Substitutions in a minibinder against a Pseudogracilibacillus auburnensis helix-turn-helix protein

The starting design was a 69-residue minibinder that sat against strands and loops near the N-terminus of a helix-turn-helix protein from Pseudogracilibacillus auburnensis.

Target sequence: MNTRGYGPVYIEKGKDYVFCNEELEPVFERHALEAISEKWNRGCSIEQIAIEYERDPDEIFLAIFHQAREGKIVRKLNYRKPIKHLKIKKNVPTVIEYENRRYVYEPQNIRR

Starting binder sequence: GLHATVKMKKFTIKIAEENGLLRIEVIAADPGIRYYIKSARTSDDNKTVTLEIKDSNGNRYRPTAELHQ

A model of the two together, with the target as the first chain:
């Protein structure tokens, strides 16, 4: 279920806007978000959590950032190089760049 | 108020003026495909709006809509 990223937007005339994170699904079930916090606090990587929940690693990063703003994160969340060339397409490999490394995931049920 | 409708093969762009703002909506012909507005720019003369749009399949579009009173 996706509630963001394609609804109407509002702009002022004469302005040039960029909409950040528009492709990312912001919504998590409460229990998943809580579990993600626990996994991060225990030392799991964003990439491992993303594979487990079948979510974009950037969505996981933003979820942890949200939880940090709520005071629920005890392990420092640092900027990480964004995952480049990640495409959510059926039957194509997903390419993830992280800390100057490139990870390739096969479609569906890919684990790294 | 200012408005536009741009019908494309895969989606329609609707723009309407609302409380001094331009409301921009992308309506998919195929409800299984999502369209994301990545950027929106009104021309200096307020006659056009140029959008950058990406769909959930990774295709990109840069349409321009002509605004009418």
């Amino acid at each position: 279920m996706n509630t963001r990223g394609y609804g109407p937007v509002y702009i002022e005339k004469g302005k040039d806007y960029v909409f950040c994170n528009e492709e990312l699904e912001p919504v998590f079930e409460r229990h998943a978000l809580e579990a993600i916090s626990e996994k991060w606090n225990r030392g799991c990587s964003i990439e491992q959590i993303a594979i487990e929940y079948e979510r974009d690693p950037d969505e996981i990063f933003l979820a942890i950032f949200h939880q940090a703003r709520e005071g629920k994160i005890v392990r420092k969340l640092n900027y990480r190089k964004p995952i480049k060339h990640l495409k959510i397409k059926k039957n194509v490999p997903t390419v993830i760049e992280y800390e100057n490394r490139r990870y390739v995931y096969e479609p569906q049920n890919i684990r790294r | 108020g200012l408005h536009a409708t741009v019908k494309m093969k895969k989606f329609t762009i609707k723009i309407a003026e609302e409380n001094g703002l331009l409301r921009i909506e992308v309506i998919a012909a195929d409800p299984g495909i999502r369209y994301y507005i990545k950027s929106a720019r009104t021309s200096d003369d307020n006659k056009t709006v140029t959008l950058e749009i990406k769909d959930s399949n990774g295709n990109r579009y840069r349409p321009t809509a002509e605004l009418h009173q």

All structures and binding changes here were computed, with nothing measured at the bench.

The binder's third strand paired backbone to backbone with target Val9 and Ile11 through Ile24 and Leu22. Its fourth strand did the same with target Phe19 and Tyr17 through Lys38 and Ala40. Around these pairings, binder Glu17, Lys38 and Lys54 formed salt bridges with target Lys13, Glu22 and Glu23, respectively. Each mutant was made from the best design so far, called the template, and compared with it.

Predicted binding after p.Thr42Ser improved. On the binder's fourth strand, Thr42 had only grazed the target stretch from Ile11 to Lys15. Ser42 rested against target Lys13, hydrogen-bonded to the backbone of Gly14 and paired its own backbone with Lys15, while binder Asn46 also reached Lys13. Serine keeps threonine's hydroxyl without the methyl group, which probably let the strand settle closer to this turn. This mutant became the template.

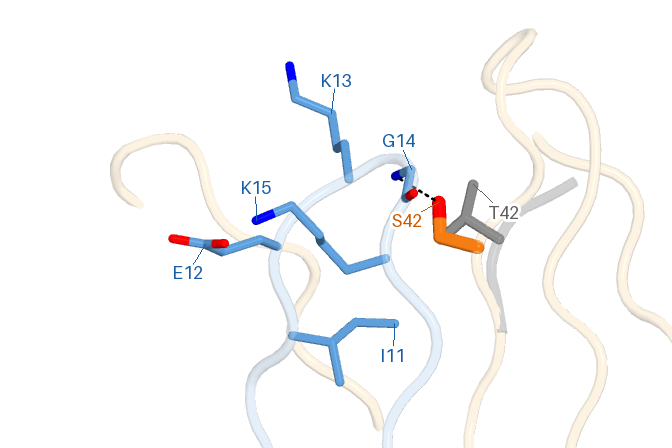
The p.Thr42Ser site beside target Ile11 to Lys15, with the old side chain in gray, the new one in orange and target residues in blue. The close-ups each come from a single predicted structure, whose polar contacts are dashed; a bond that most other predictions lack is treated as absent in the text.

With p.Asn59Tyr, modelled binding held steady. Asn59, on the binder's sixth strand, had no lasting contact with the target. The tyrosine lay against target Pro93 and Val95, plausible partners for an aromatic ring, but the pose shifted as well. The new contact brought no net gain, and the template stayed.

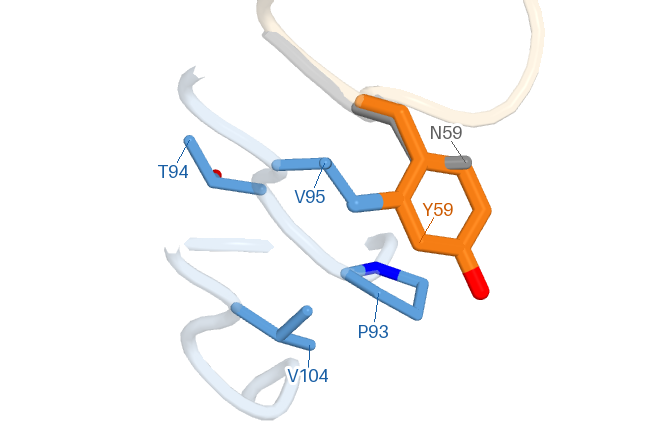
The p.Asn59Tyr site with target Pro93, Thr94, Val95 and Val104.

With p.Asn59Tyr/p.Thr64Ile installed, the design was expected to be an equivalent binder. Position 64, on the seventh strand, engaged the target as neither threonine nor isoleucine. This time Tyr59 found no consistent partner either, suggesting that its earlier contact was incidental. Neither substitution was kept.

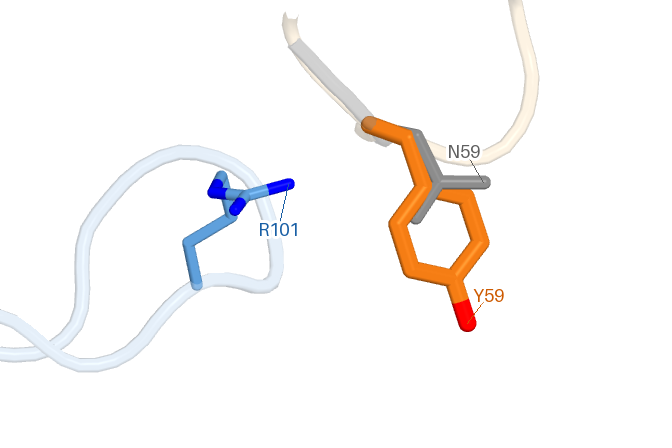
The p.Asn59Tyr site in the double mutant, with target Arg101.

The predicted interaction with the p.Ile24Trp/p.Arg34Leu mutant suffered badly. Binder Ile24 had paired with the backbone of target Val9 and nestled against Val9 and Ile11, while Arg34, in a binder loop, had formed a salt bridge with target Glu25. The mutant could not be placed reliably on the target, so its contacts were unknown. Tryptophan may have been too bulky for the strand pairing, and leucine could not replace arginine's charge, but the two effects could not be separated. The pair was dropped.

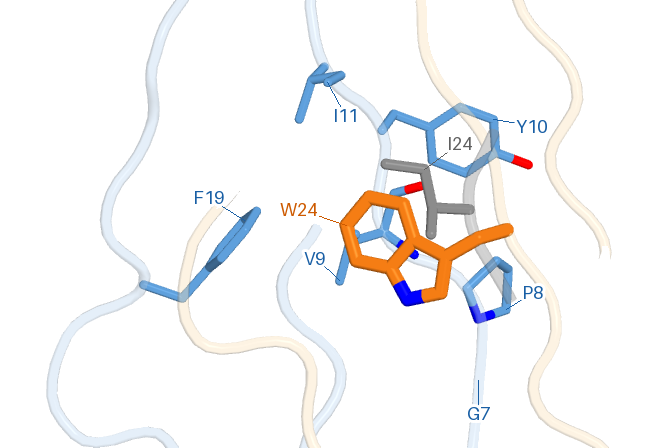
The p.Ile24Trp site overlaid on the template's pose, with target Gly7 to Ile11 and Phe19.

The p.Lys7Phe substitution was neutral for predicted affinity. This position on the binder's first strand lay away from the target with either side chain, so the aromatic ring had nothing there to engage. The template was unchanged.

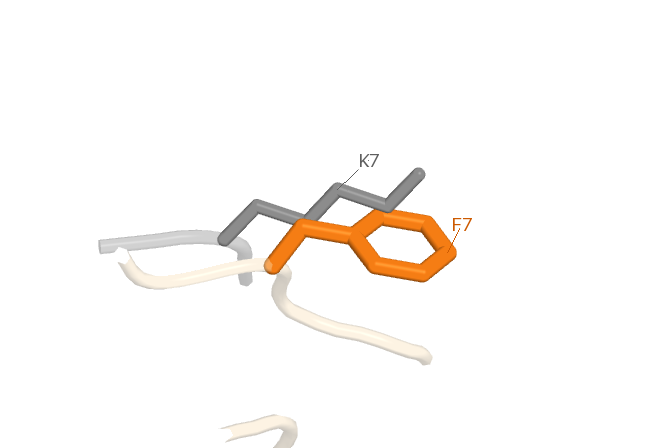
The p.Lys7Phe site, with no target residue near enough to draw.

In the presence of p.Leu2Ser/p.Tyr35Asp, computed binding appeared unaffected. Leu2, near the binder's N-terminus, had brushed target Lys13, and serine lost that touch. On the fourth strand, Asp35 skimmed target Gly5 just as tyrosine had. Binder Arg34 gained a hydrogen bond to the backbone of target Asn2, while Lys38 lost its packing and salt bridge with target Glu22. These changes may have been minor or may have offset each other, and neither substitution was retained.

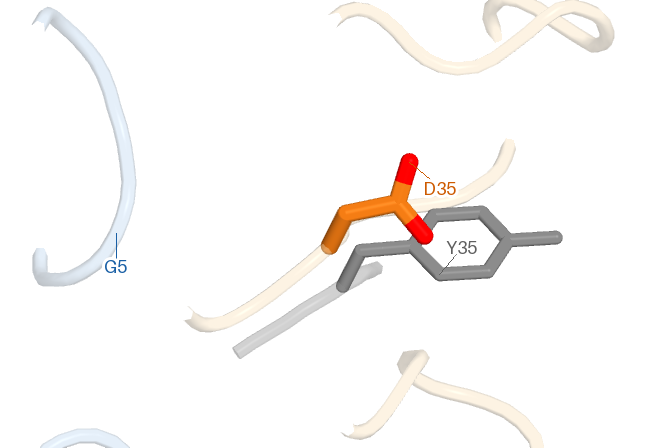
The p.Tyr35Asp site with target Gly5.

Predicted binding after p.Lys7Phe/p.Lys54Leu improved greatly. Phe7 still made no contact and had been neutral alone, which pointed to Leu54 on the fifth strand. Lys54 had both leaned on target Glu23 and formed a salt bridge with it, whereas leucine kept only the packing. Binder Lys38 gave up target Glu22 and in the resulting design bridged to Glu23, and Arg34 came against target Asn2. Perhaps the two lysines had competed for one acidic patch, and leucine relieved that while still covering the glutamate's aliphatic stem. Both substitutions entered the template.

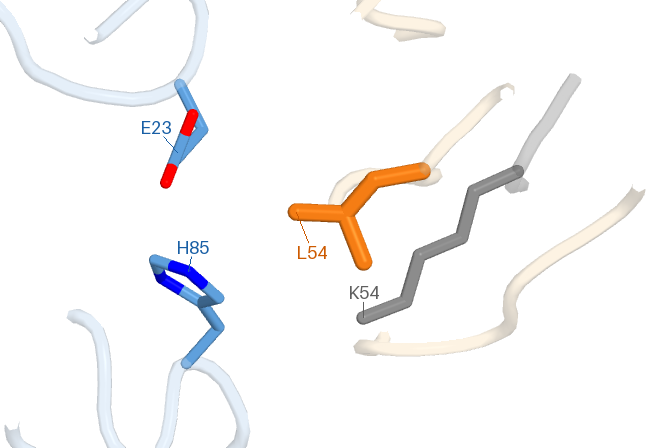
The p.Lys54Leu site with target Glu23 and His85.

For p.Arg41Leu/p.Ser43Arg, the prediction was that binding deteriorated. Leu41, on the fourth strand, lay against target Asp16 as arginine had, but offered no positive charge to that acidic neighbor. In the following loop, Ser43's light touch on target Gly14 disappeared with arginine. Binder Asn46 also lost target Lys13, although Arg34 gained a hydrogen bond to target Tyr6. Either substitution could have unsettled the region around Ser42, and both were discarded.

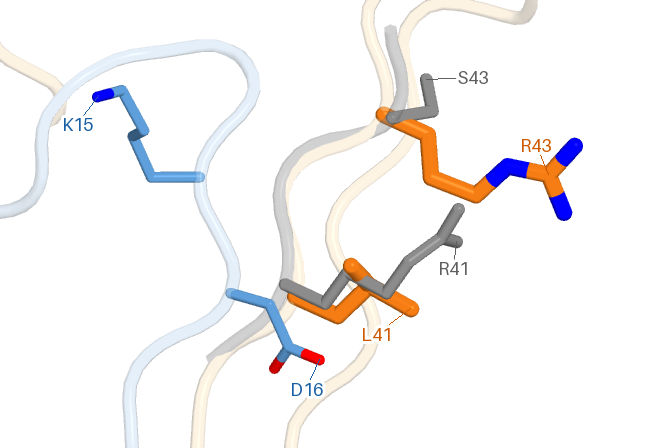
The p.Arg41Leu/p.Ser43Arg sites with target Lys15 and Asp16.

With p.Arg41Lys/p.Ser56Gln installed, the design was expected to be an inferior binder. Lys41 preserved both the charge and the contact with target Asp16, loop position 56 stayed off the interface, and binder Arg34 again hydrogen-bonded to target Tyr6. These contacts did not explain the decline. Both mutants lacking Arg41 had fared worse, hinting that arginine offered more than charge, but each carried a second substitution. The template stood.

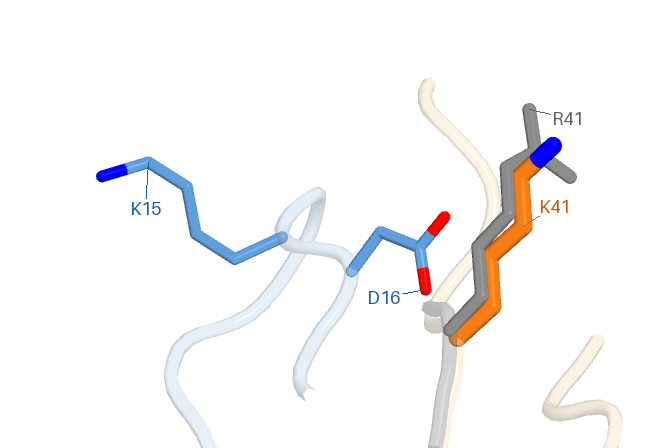
The p.Arg41Lys site with target Lys15 and Asp16.

The modelled interaction with the p.Glu18Asp mutant was essentially unaffected. On the binder's second strand, Glu18 had lain against target Tyr10 and hydrogen-bonded to it. The shorter aspartate kept the contact without the bond, while binder Arg34 gained hydrogen bonds to target Tyr6 and the backbones of Asn2 and Arg4. The lost bond was apparently dispensable or compensated. Glu18 stayed.

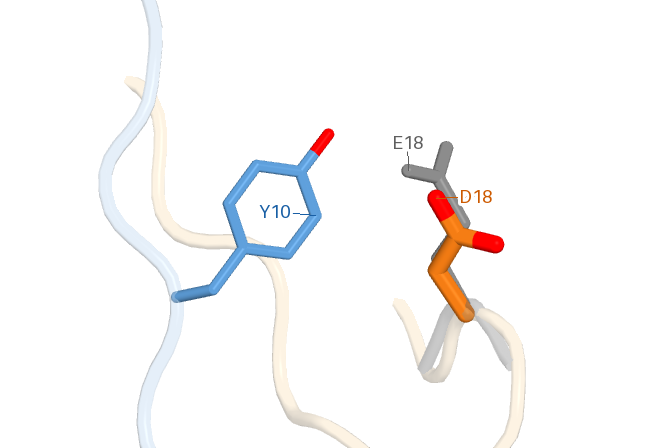
The p.Glu18Asp site with target Tyr10.

The p.Arg34Gln/p.Lys38Gln pair sharply reduced predicted affinity. Binder Arg34 had rested against target Asn2 and Tyr6, with the like charge of target Lys90 nearby. Gln34 removed that possible repulsion and both touched and hydrogen-bonded to Tyr6, while binder Tyr36 picked up Asn2. Gln38 kept the backbone pairing with target Phe19, but its link to Glu23 went from a salt bridge to a hydrogen bond. Losing that charge pair was a plausible cause, though the loss of Arg34 could also have contributed. Neither substitution was carried forward.

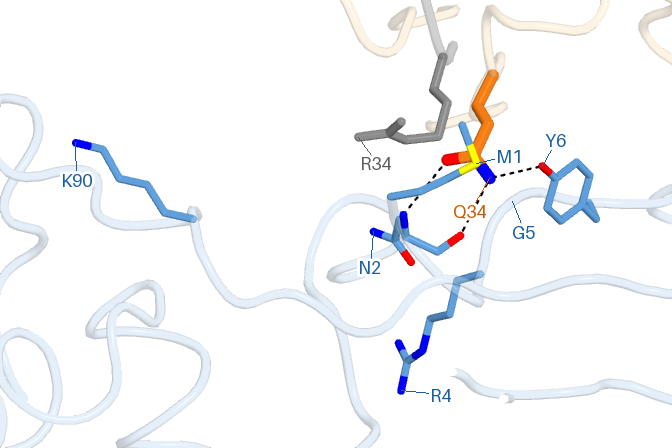
The p.Arg34Gln site with target Met1, Asn2, Arg4, Gly5, Tyr6 and Lys90.

In the presence of p.Lys38Arg, computed binding appeared diminished. Arginine maintained the backbone pairing with target Phe19 but did not form the salt bridge with Glu23. Positive charge alone was therefore not enough, and lysine's reach and compact tip probably suited this glutamate better. The glutamine mutant had lost the same bridge. Lys38 remained in the template.

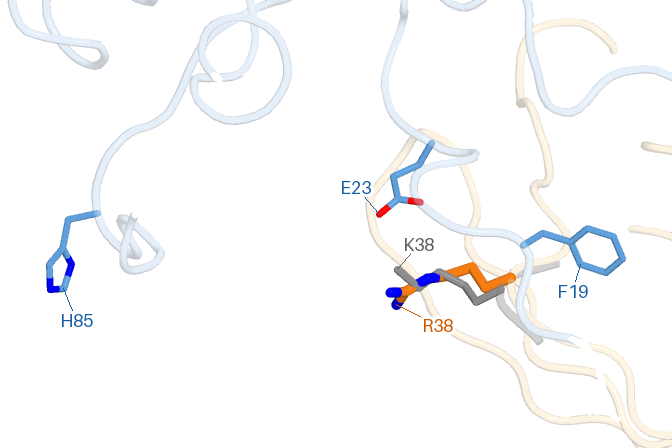
The p.Lys38Arg site with target Phe19, Glu23 and His85.

Predicted binding after p.Tyr35His/p.Asp44Glu improved. Where binder Tyr35 had only skimmed target Gly5, His35 made a backbone-to-backbone hydrogen bond with it, and neighboring Arg34 also settled against Gly5. In the loop after the fourth strand, Glu44 grazed target Gly14 just as aspartate had. The new contacts pointed toward His35, though it was never tested alone. Since aspartate at 35 had not made this bond, simply shrinking the tyrosine seemed insufficient. Both substitutions joined the template.

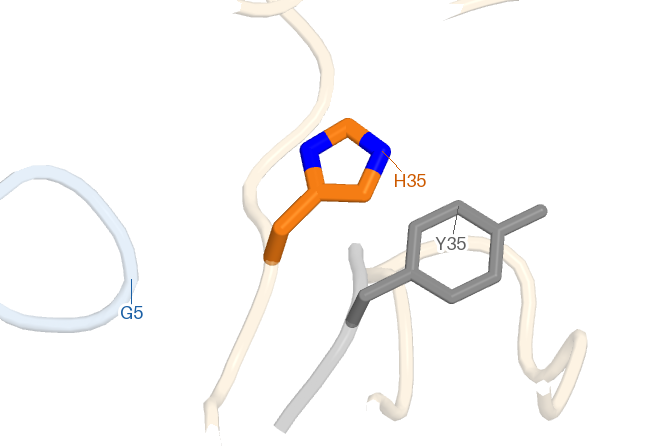
The p.Tyr35His site with target Gly5.

For p.Lys10Asp/p.Glu25Lys, modelled binding held steady. Binder loop position 10 stayed clear of the target with either charge. On the third strand, Lys25 sat more firmly against target Pro8 than glutamate had, presumably through its methylene chain. Proline offered no charged partner, and the closer contact brought no evident benefit. The pair was not adopted.

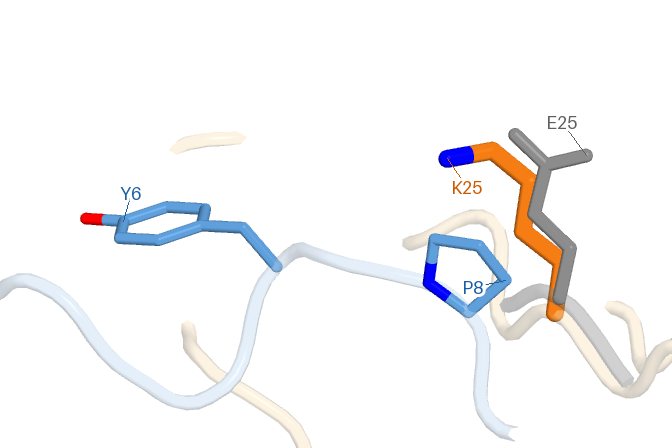
The p.Glu25Lys site with target Tyr6 and Pro8.

With p.Lys9Leu/p.Glu25Lys installed, the design was expected to be a poorer binder. Binder loop position 9 had no regular target contact before or after, and Lys25 here only brushed target Pro8, like the glutamate it replaced. Lys25 had been tolerated in the previous mutant, which cast some suspicion on Leu9, but the contacts gave no explanation. The template was kept.

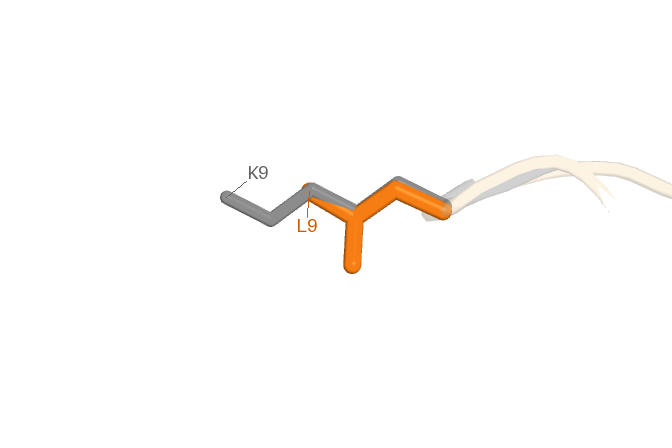
The p.Lys9Leu site, with no target residue near enough to draw.

The predicted interaction with the p.Thr64Ile mutant suffered. Neither side chain at this seventh-strand position engaged the target, so the contacts did not account for the loss. The same substitution had been tolerated alongside Tyr59 on an earlier template, suggesting that its effect depended on context. Thr64 stayed.

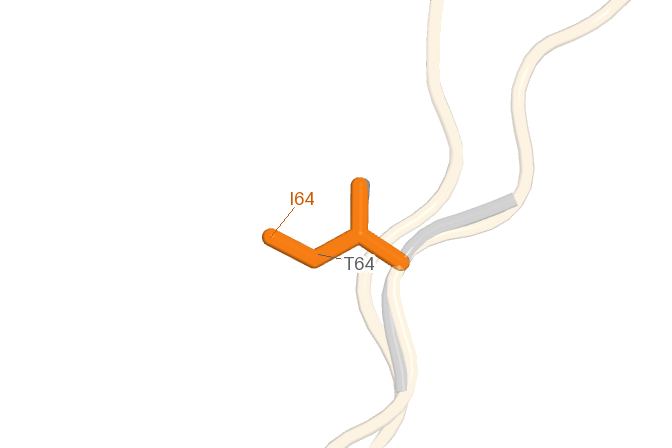
The p.Thr64Ile site, with no target residue near enough to draw.

The best design overall was p.Lys7Phe/p.Tyr35His/p.Thr42Ser/p.Asp44Glu/p.Lys54Leu. It was predicted to bind far better than the starting design, with a confidently modelled interface.

Final binder sequence: GLHATVFMKKFTIKIAEENGLLRIEVIAADPGIRHYIKSARSSEDNKTVTLEILDSNGNRYRPTAELHQ

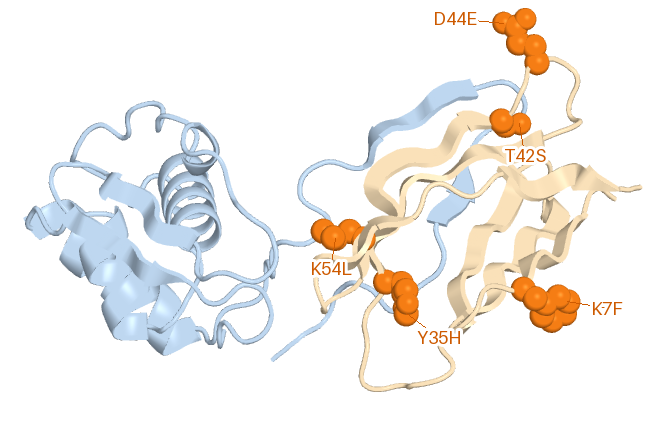
The final complex, with the target in pale blue, the binder in pale orange and the side chains that differ from the start as orange spheres.

For this target, the predictions favored a binder with two strands pairing along exposed backbone: Leu22 and Ile24 with target Ile11 and Val9, and His35, Lys38, Ala40 and Ser42 with target Gly5, Phe19, Tyr17 and Lys15. Aliphatic side chains at binder positions 22, 24, 37 and 40 covered target Val9, Ile11 and Phe19. Binder Leu21 and Arg23 lay against target Tyr10, Tyr36 reached target Glu22 and Glu23, and Glu17 paired with target Lys13, although these side chains were never varied.

The clearest predicted preferences were for a small hydroxyl side chain at binder position 42, beside the Gly14 turn, and for lysine at 38 with leucine at 54, both facing target Glu23. Histidine at 35 and keeping the arginines at 34 and 41 were also favored, on evidence from double mutants only. The predictions argued against replacing Lys38, even with arginine, and more tentatively against a bulky ring at 24. Adding hydrophobic side chains away from the interface showed no computed benefit of its own and sometimes came with a loss.